# Editing a minibinder against an FHA domain-containing protein

Our target was an FHA domain-containing protein from Comamonadaceae, possibly just one domain of it: MPKMIISLDGAVLKEVQLTKDRTSLGRRPYNDIVIDNMAVSGEHAVLKISGAEGHIEDLNSTNGTYVNGKSVKKQLLHHGDTVEIGKYKIQYVDEANAGESAINGAIKVMSGPAAGREMALVKPVTTIGKAGVGVASITRTFTGFVVTHVEGDRPPTLNGMAVGAEPVALNHGDLIELAGTQMQFVQQ

We began with this 67-residue minibinder: DIIIRQLDKKKFKKLYKNISIEKAKEIAGKKIYPNLPAFFIKKDGYYYLFEIDKKGKITVYKSKLPN

The two are predicted to dock like this:
Amino acid sequence: MPKMIISLDGAVLKEVQLTKDRTSLGRRPYNDIVIDNMAVSGEHAVLKISGAEGHIEDLNSTNGTYVNGKSVKKQLLHHGDTVEIGKYKIQYVDEANAGESAINGAIKVMSGPAAGREMALVKPVTTIGKAGVGVASITRTFTGFVVTHVEGDRPPTLNGMAVGAEPVALNHGDLIELAGTQMQFVQQ
Amino acid sequence: DIIIRQLDKKKFKKLYKNISIEKAKEIAGKKIYPNLPAFFIKKDGYYYLFEIDKKGKITVYKSKLPN
């Protein structure tokens, strides 16, 4: 269930669950999300949910509707997008589709000083390691992700098995170890 | 300290554009994986990024550093 988190000047004012296929935003009290401010049009914008997708549509407002700093008329929203109406910031939160908007895979560092850090694999190739010591690469493919050994005397391991130059497919939950650091591949 | 970096090809020098798989194999000096949209190797002290388009044509980038 997606929700919107409404804030002003950094202070969260309320959270609204988006339970309807059409949620209106505006100054007038008959809106589903009422923003009682003179900078907001009486009927300012509407959020439409269709299946797994949410769209924000500006209803020809006086001051406009912005998504991530850009003026829009109609815009598909992804998890984490910020809608701006007047001085209000409205974050679109859709945790069920968080991976769909940004990435299908990520690397979580499980050990060492960087433990707990996570990086989304959004570009075609990502390197892991330290030059001159050991380097692995992860390549986004049409069907998922593969890992290869690029450099160093100590290859990465995947679930305890050494990885060579031949690409090896990654599955959700797989453990990669390189140069004493354990990492987990996650896919949603 | 493990470093995780997404490759930025703007930091690589473009060596060849729209070359064949056979030419790319000669440059790499080893097996080429044409089903991948990209692959990354180290050879002779340099790093090479191979990008494969939908027509099987390959662009090759070269750098001294991985990114």

Let's look at the site. The binder's first strand ran alongside target residues Val125 to Gly129, pairing backbone to backbone, while its Ile2 and Ile4 rested on a largely nonpolar patch that included target Met119, Ile128 and Leu178. A binder loop reached target Thr141, Glu166 and Pro167, and further binder strands met target Val150 and Glu151.

Every structure and binding outcome here was computed, not measured. Each step started from the best design so far and was compared with it.

## Arg5 to Ser and Ile41 to Asp

With Arg5 changed to Ser and Ile41 to Asp, the variant was predicted to perform far worse than the starting design. The binder's Arg5 had hydrogen-bonded through its backbone to target Thr127, and its Ile41 had only grazed target Val150. The variant could not be placed reliably. Putting a charge in place of a nonpolar strand residue may have disturbed the fold, but we cannot separate the edits.

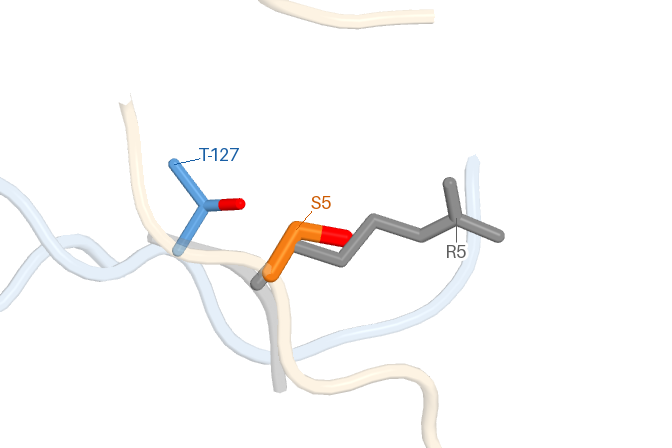
Arg5 to Ser beside target Thr127, with the old side chain gray, the new one orange and the target blue. In every panel, a dashed line is a polar contact in that particular model; the text follows the consensus of the predictions, so the two can differ.

## Leu7 to Lys

Binding-wise, Leu7 to Lys was predicted to leave the design impaired. Lysine kept leucine's backbone hydrogen bond and packing with target Val125, so the local contacts did not explain the loss. Among shifts elsewhere, binder Tyr33 let go of target Glu166.

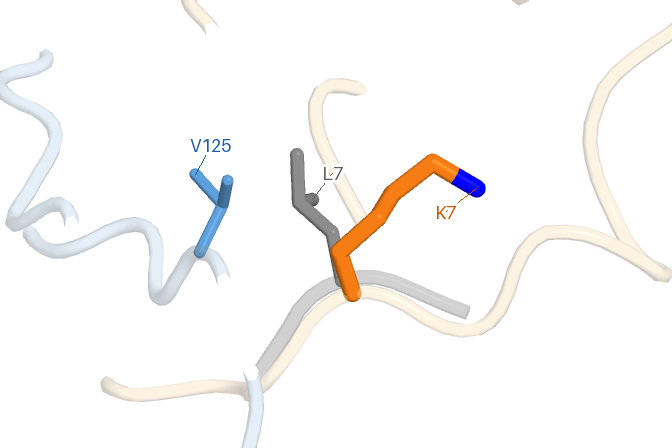
Leu7 to Lys beside target Val125, with the old binder laid onto the new pose.

## Arg5 to Gln and Leu36 to Ala

Arg5 to Gln with Leu36 to Ala was classed as affinity-reducing in the prediction. Glutamine kept the backbone pairing with target Thr127 but lost a further hydrogen bond to that residue. Leucine had leaned on target Thr141 and Pro167, which the short alanine no longer reached steadily. Either loss could have mattered.

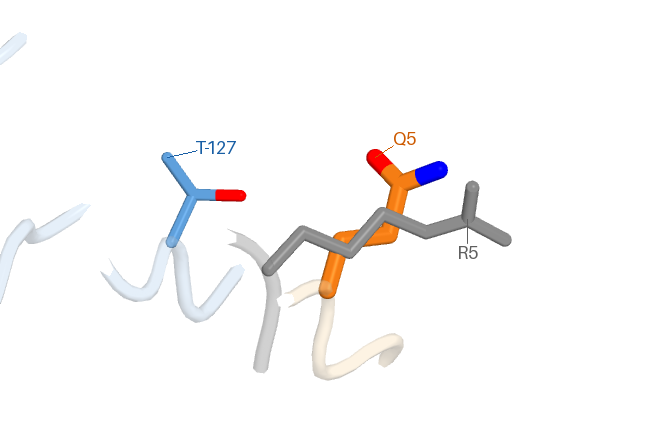
Arg5 to Gln beside target Thr127.

## Phe40 to Leu

The computed outcome of Phe40 to Leu for engagement of the target was an improvement, and the edit was carried forward. From the binder's third strand, phenylalanine had contacted target Thr127, Ser137 and Val150, whereas leucine kept only Val150. Yet contacts appeared elsewhere, including binder Ile4 with target Met183 and binder Pro37 with target Thr139. Perhaps a smaller nonpolar side chain let the rest of the interface settle closer.

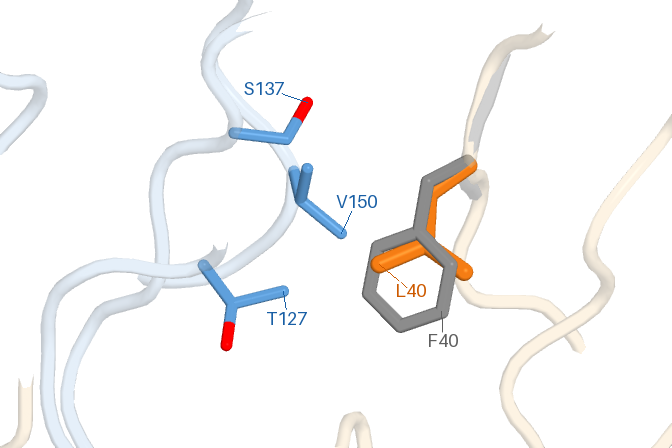
Phe40 to Leu among target Thr127, Ser137 and Val150, with the old binder laid onto the new pose.

## Pro37 to His

When introduced into this binder, Pro37 to His impaired predicted binding. The loop proline had rested against target Thr139 and Thr141, and histidine traded Thr139 for Phe142. Next door, binder Leu36 lost target Pro167. Proline restricts the backbone, so it may have held this loop in a useful shape.

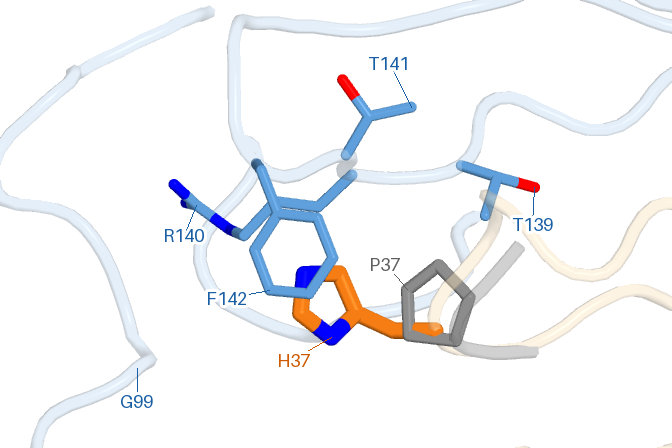
Pro37 to His near target Thr139, Arg140, Thr141 and Phe142.

## Ile4 to Glu

Against the target, Ile4 to Glu was predicted to do worse than the best design so far. From the first strand, isoleucine had reached target Met119, Ile128 and Met183, and glutamate lost Met183. Taking a carboxylate out of water is costly, and this greasy patch probably offered little in return.

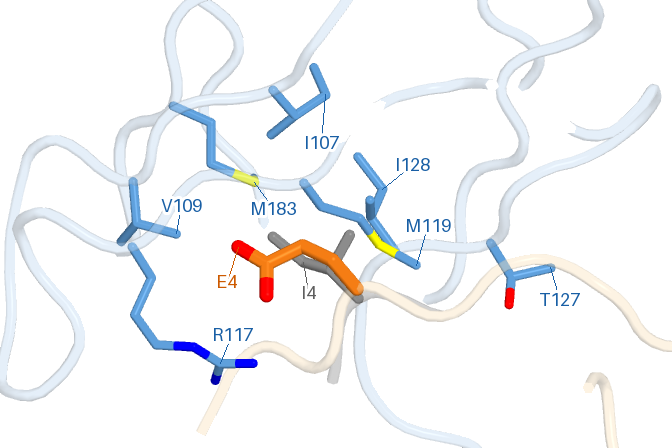
Ile4 to Glu amid target residues including Met119, Ile128 and Met183.

## Leu40 to Lys

Predicted binding was severely impaired by Leu40 to Lys. Leucine had sat against target Val150, but with lysine no trustworthy arrangement of the complex emerged. The likely reason was a charge pushed into a spot that suited a nonpolar side chain.

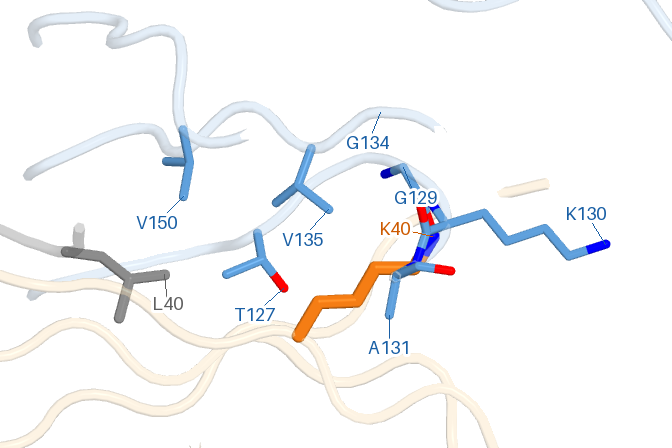
Leu40 to Lys near target Thr127, Val135 and Val150, with the variant laid onto the earlier design's pose.

## Gln6 to Gly

Gln6 to Gly came out as affinity-enhancing in the prediction, and it joined Leu40 in the best design so far. This first-strand glutamine had hydrogen-bonded to the target backbone at Ala120, Val122 and Lys123. Glycine merely brushed target Met119, Lys123, Val125 and Thr126, so the contacts did not explain the gain. Possibly, ordering a long polar side chain and stripping away its water had cost more than its hydrogen bonds repaid.

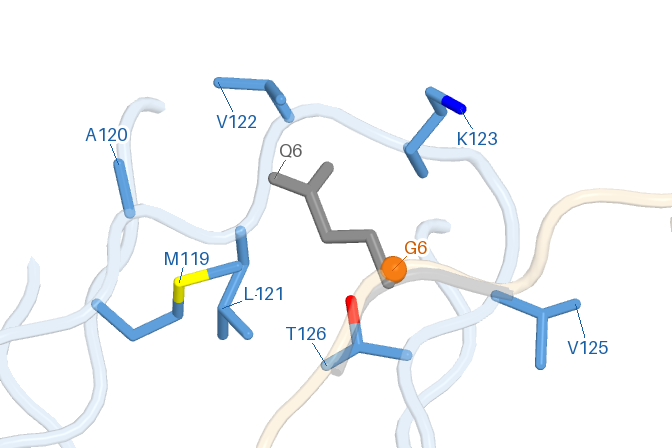
Gln6 to Gly beside target Met119 through Lys123, Val125 and Thr126.

## Leu49 to Val

For Leu49 to Val, the modelled outcome was a loss of engagement. Leucine, on the binder's fourth strand, had just reached target Val125, while the shorter valine made no lasting target contact. That light touch may have mattered, or leucine's shape may have supported the binder's own packing.

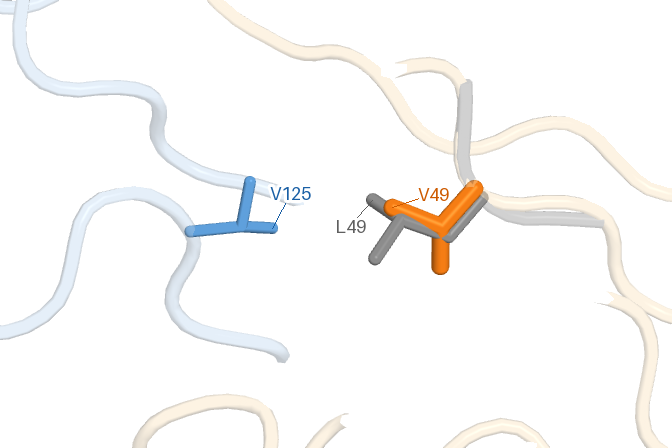
Leu49 to Val near target Val125.

## Tyr33 to Asn

Introducing Tyr33 to Asn greatly impaired predicted binding. The loop tyrosine had lain against target Thr148 and Pro167 and hydrogen-bonded to the backbone of target Ala165. With asparagine, the binder's placement became uncertain. Asparagine can form hydrogen bonds too, so the ring's reach and broad surface were probably what was missed.

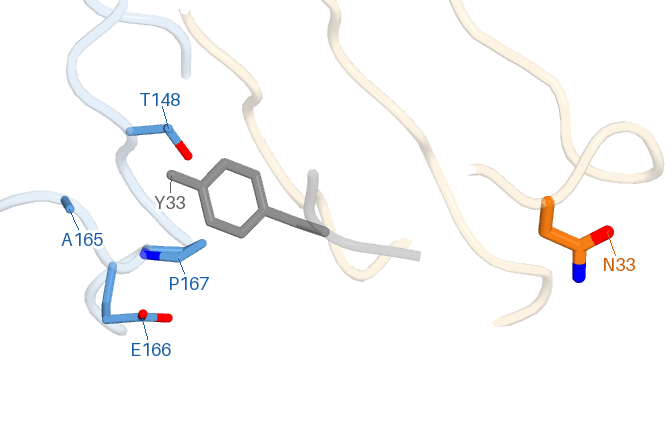
Tyr33 to Asn near target Thr148, Ala165, Glu166 and Pro167, with the variant laid onto the earlier design's pose.

## Leu40 to Val

Modelled with the target, the Leu40 to Val variant seemed no different as a binder, so leucine stayed. Valine met target Val125 in place of Val150, and binder Leu49 also settled against Val125. Taken with phenylalanine and lysine, this suggested that position 40 preferred a modest nonpolar side chain, with some freedom in shape.

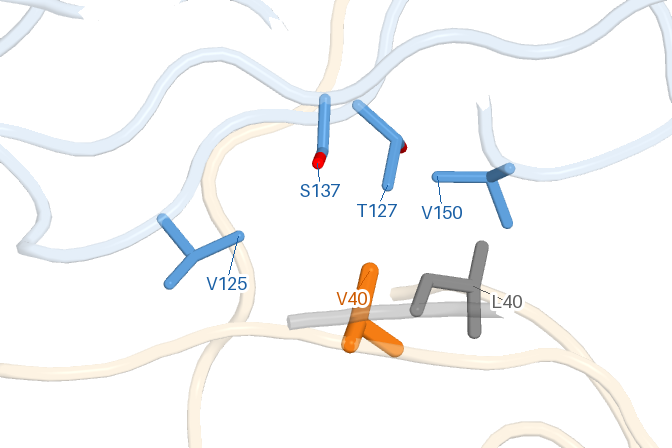
Leu40 to Val among target Val125, Thr127, Ser137 and Val150.

## Ile41 to Lys and Pro66 to Ala

The variant combining Ile41 to Lys and Pro66 to Ala was predicted to perform worse than the best design so far. Binder position 41 lost its faint contact with target Val150. Near the binder's tail, proline had rested on target Ala131, whereas alanine only skimmed target Thr127. Neither edit was tested alone, so the blame stayed unassigned.

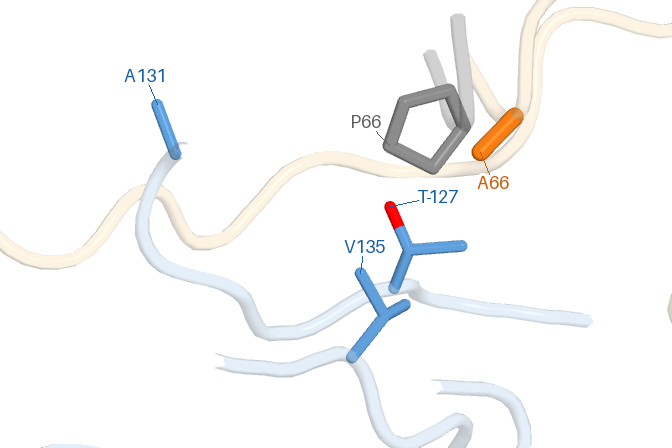
Pro66 to Ala near target Thr127, Ala131 and Val135.

## Pro37 to Asp and Leu49 to Met

With Pro37 to Asp and Leu49 to Met, computed binding was impaired. Neither new residue held a steady target contact, so proline's packing against target Thr139 and Thr141 was gone, as was leucine's light touch on target Val125. Binder Ala38 also lost its backbone hydrogen bond to target Thr139. Both positions had been sensitive to single edits, and either could have contributed.

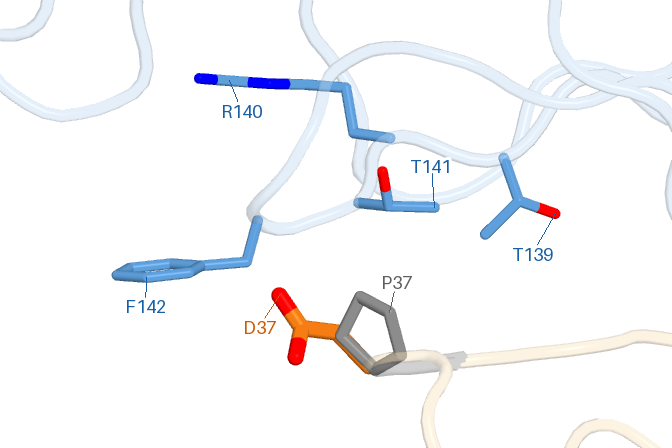
Pro37 to Asp near target Thr139, Arg140, Thr141 and Phe142.

## Gly6 to Ala

Gly6 to Ala was predicted to be about affinity-neutral, and glycine was kept. Where glycine had made only glancing contacts, alanine settled against target Lys123. Apparently there was room for a methyl group, which suggested that the earlier gain owed more to small size than to glycine's flexibility.

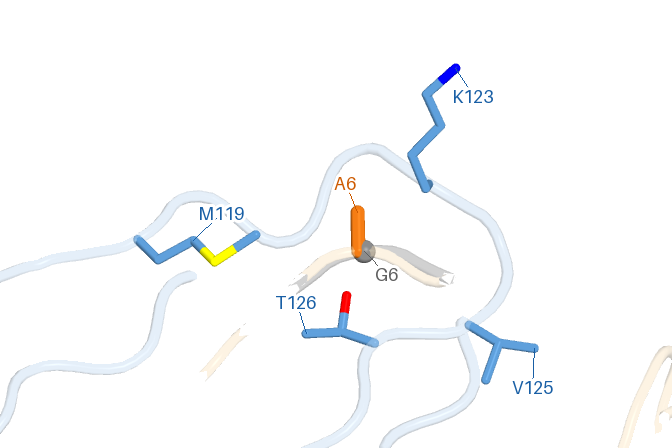
Gly6 to Ala among target Met119, Lys123, Val125 and Thr126.

## Asp1 to Ala and Ile2 to Leu

The expected outcome of Asp1 to Ala with Ile2 to Leu was essentially no change in engagement, and neither was carried forward. The binder's first residue lost a marginal contact with target Lys130. At binder position 2, leucine kept target Thr181 and Met183 and traded Gly129 and Leu178 for Ile128. One branched nonpolar side chain seemingly stood in for another.

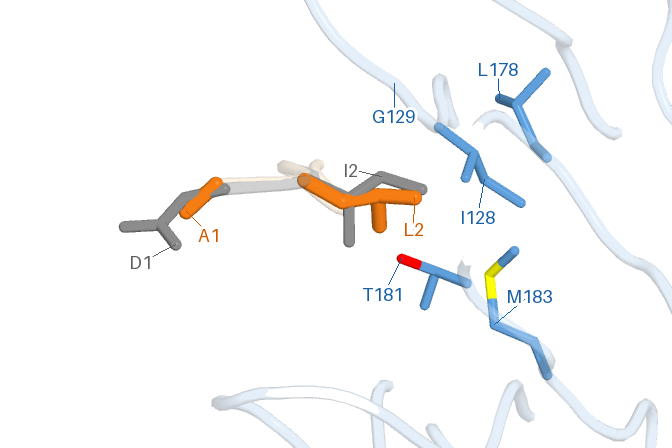
Ile2 to Leu and Asp1 to Ala near target Ile128, Gly129, Leu178, Thr181 and Met183.

## Asn35 to Tyr and Ala38 to Tyr

Introduced together, Asn35 to Tyr and Ala38 to Tyr improved predicted binding, and both were carried forward. Binder loop position 35 went from no stable contact to a light one with target Pro167. On the binder's third strand, position 38 exchanged its backbone hydrogen bond to target Thr139 for packing against target Pro124 and Val125. Aromatic rings suit such nonpolar surfaces, which may explain the gain, though neither tyrosine could be credited alone.

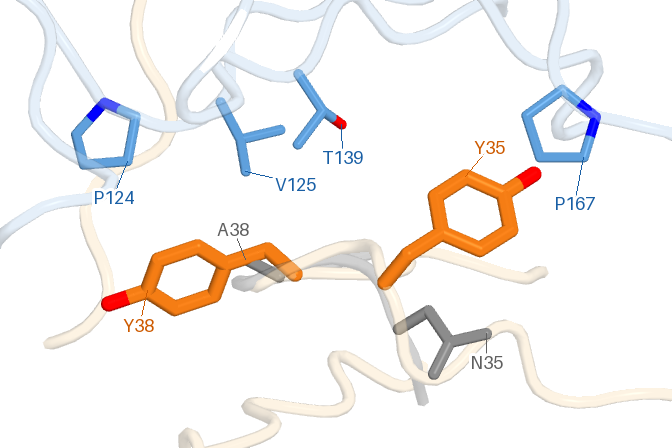
Ala38 to Tyr and Asn35 to Tyr with target Pro124, Val125, Thr139 and Pro167.

## Lys42 to Arg

Modelled in the complex, the Lys42 to Arg variant seemed about as strong a binder as the best design so far, so lysine stayed. At this third-strand position, arginine preserved the packing and salt bridge with target Glu151 and added contact with target Val150. Either positive side chain appeared to serve.

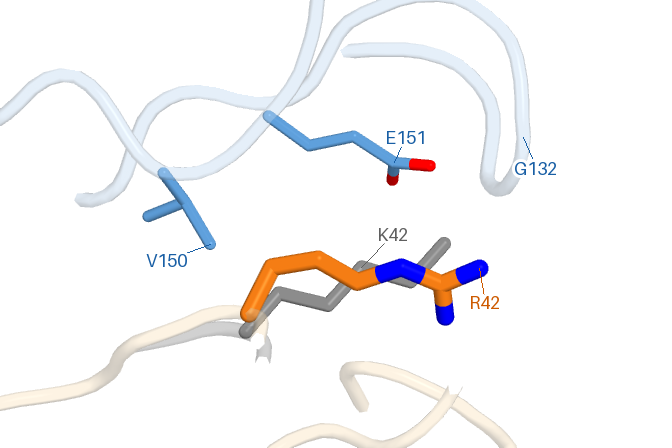
Lys42 to Arg near target Gly132, Val150 and Glu151.

## The resulting design and what the target wants

The overall best design carried Gln6 to Gly, Asn35 to Tyr, Ala38 to Tyr and Phe40 to Leu. It was predicted to bind far better than the start, with a confidently modelled interface.

Here is its sequence: DIIIRGLDKKKFKKLYKNISIEKAKEIAGKKIYPYLPYFLIKKDGYYYLFEIDKKGKITVYKSKLPN

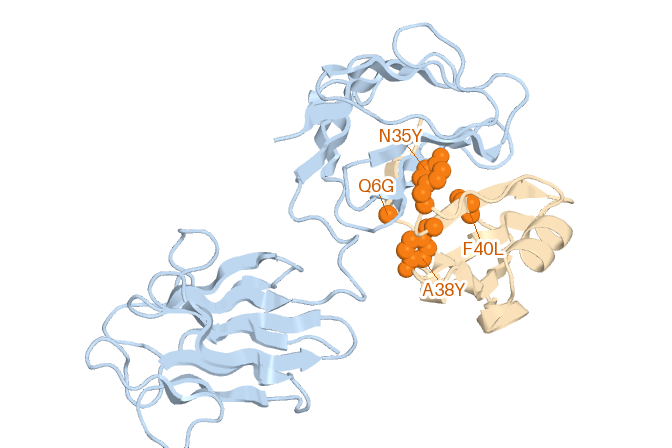
The whole final complex, with the target pale blue, the binder pale orange and side chains that differ from the start as orange spheres.

So what did the predictions favor? They favored a binder strand pairing through positions 3, 5 and 7 with target Gly129, Thr127 and Val125, with nonpolar side chains at binder positions 2 and 4 covering the patch around target Met119, Ile128 and Met183. Binder position 6 did best small, as Gly or Ala, and position 40 modest and nonpolar, as Leu or Val.

In the binder's loop, they favored Tyr33 against target Pro167 and Pro37 against target Thr141. The paired tyrosines at binder positions 35 and 38 helped, Leu was preferred at 7 and 49, and either Lys or Arg at 42 suited target Glu151.

They argued against Glu at binder position 4, Lys at 7 or 40, shrinking Tyr33 and replacing Pro37. Edits to the binder's Arg5, Leu36, Ile41 and Pro66 also deserved caution, although those were only tried in pairs. And more contact was no guarantee of stronger predicted binding: at positions 6 and 40, the favored residues touched the target less than the originals had.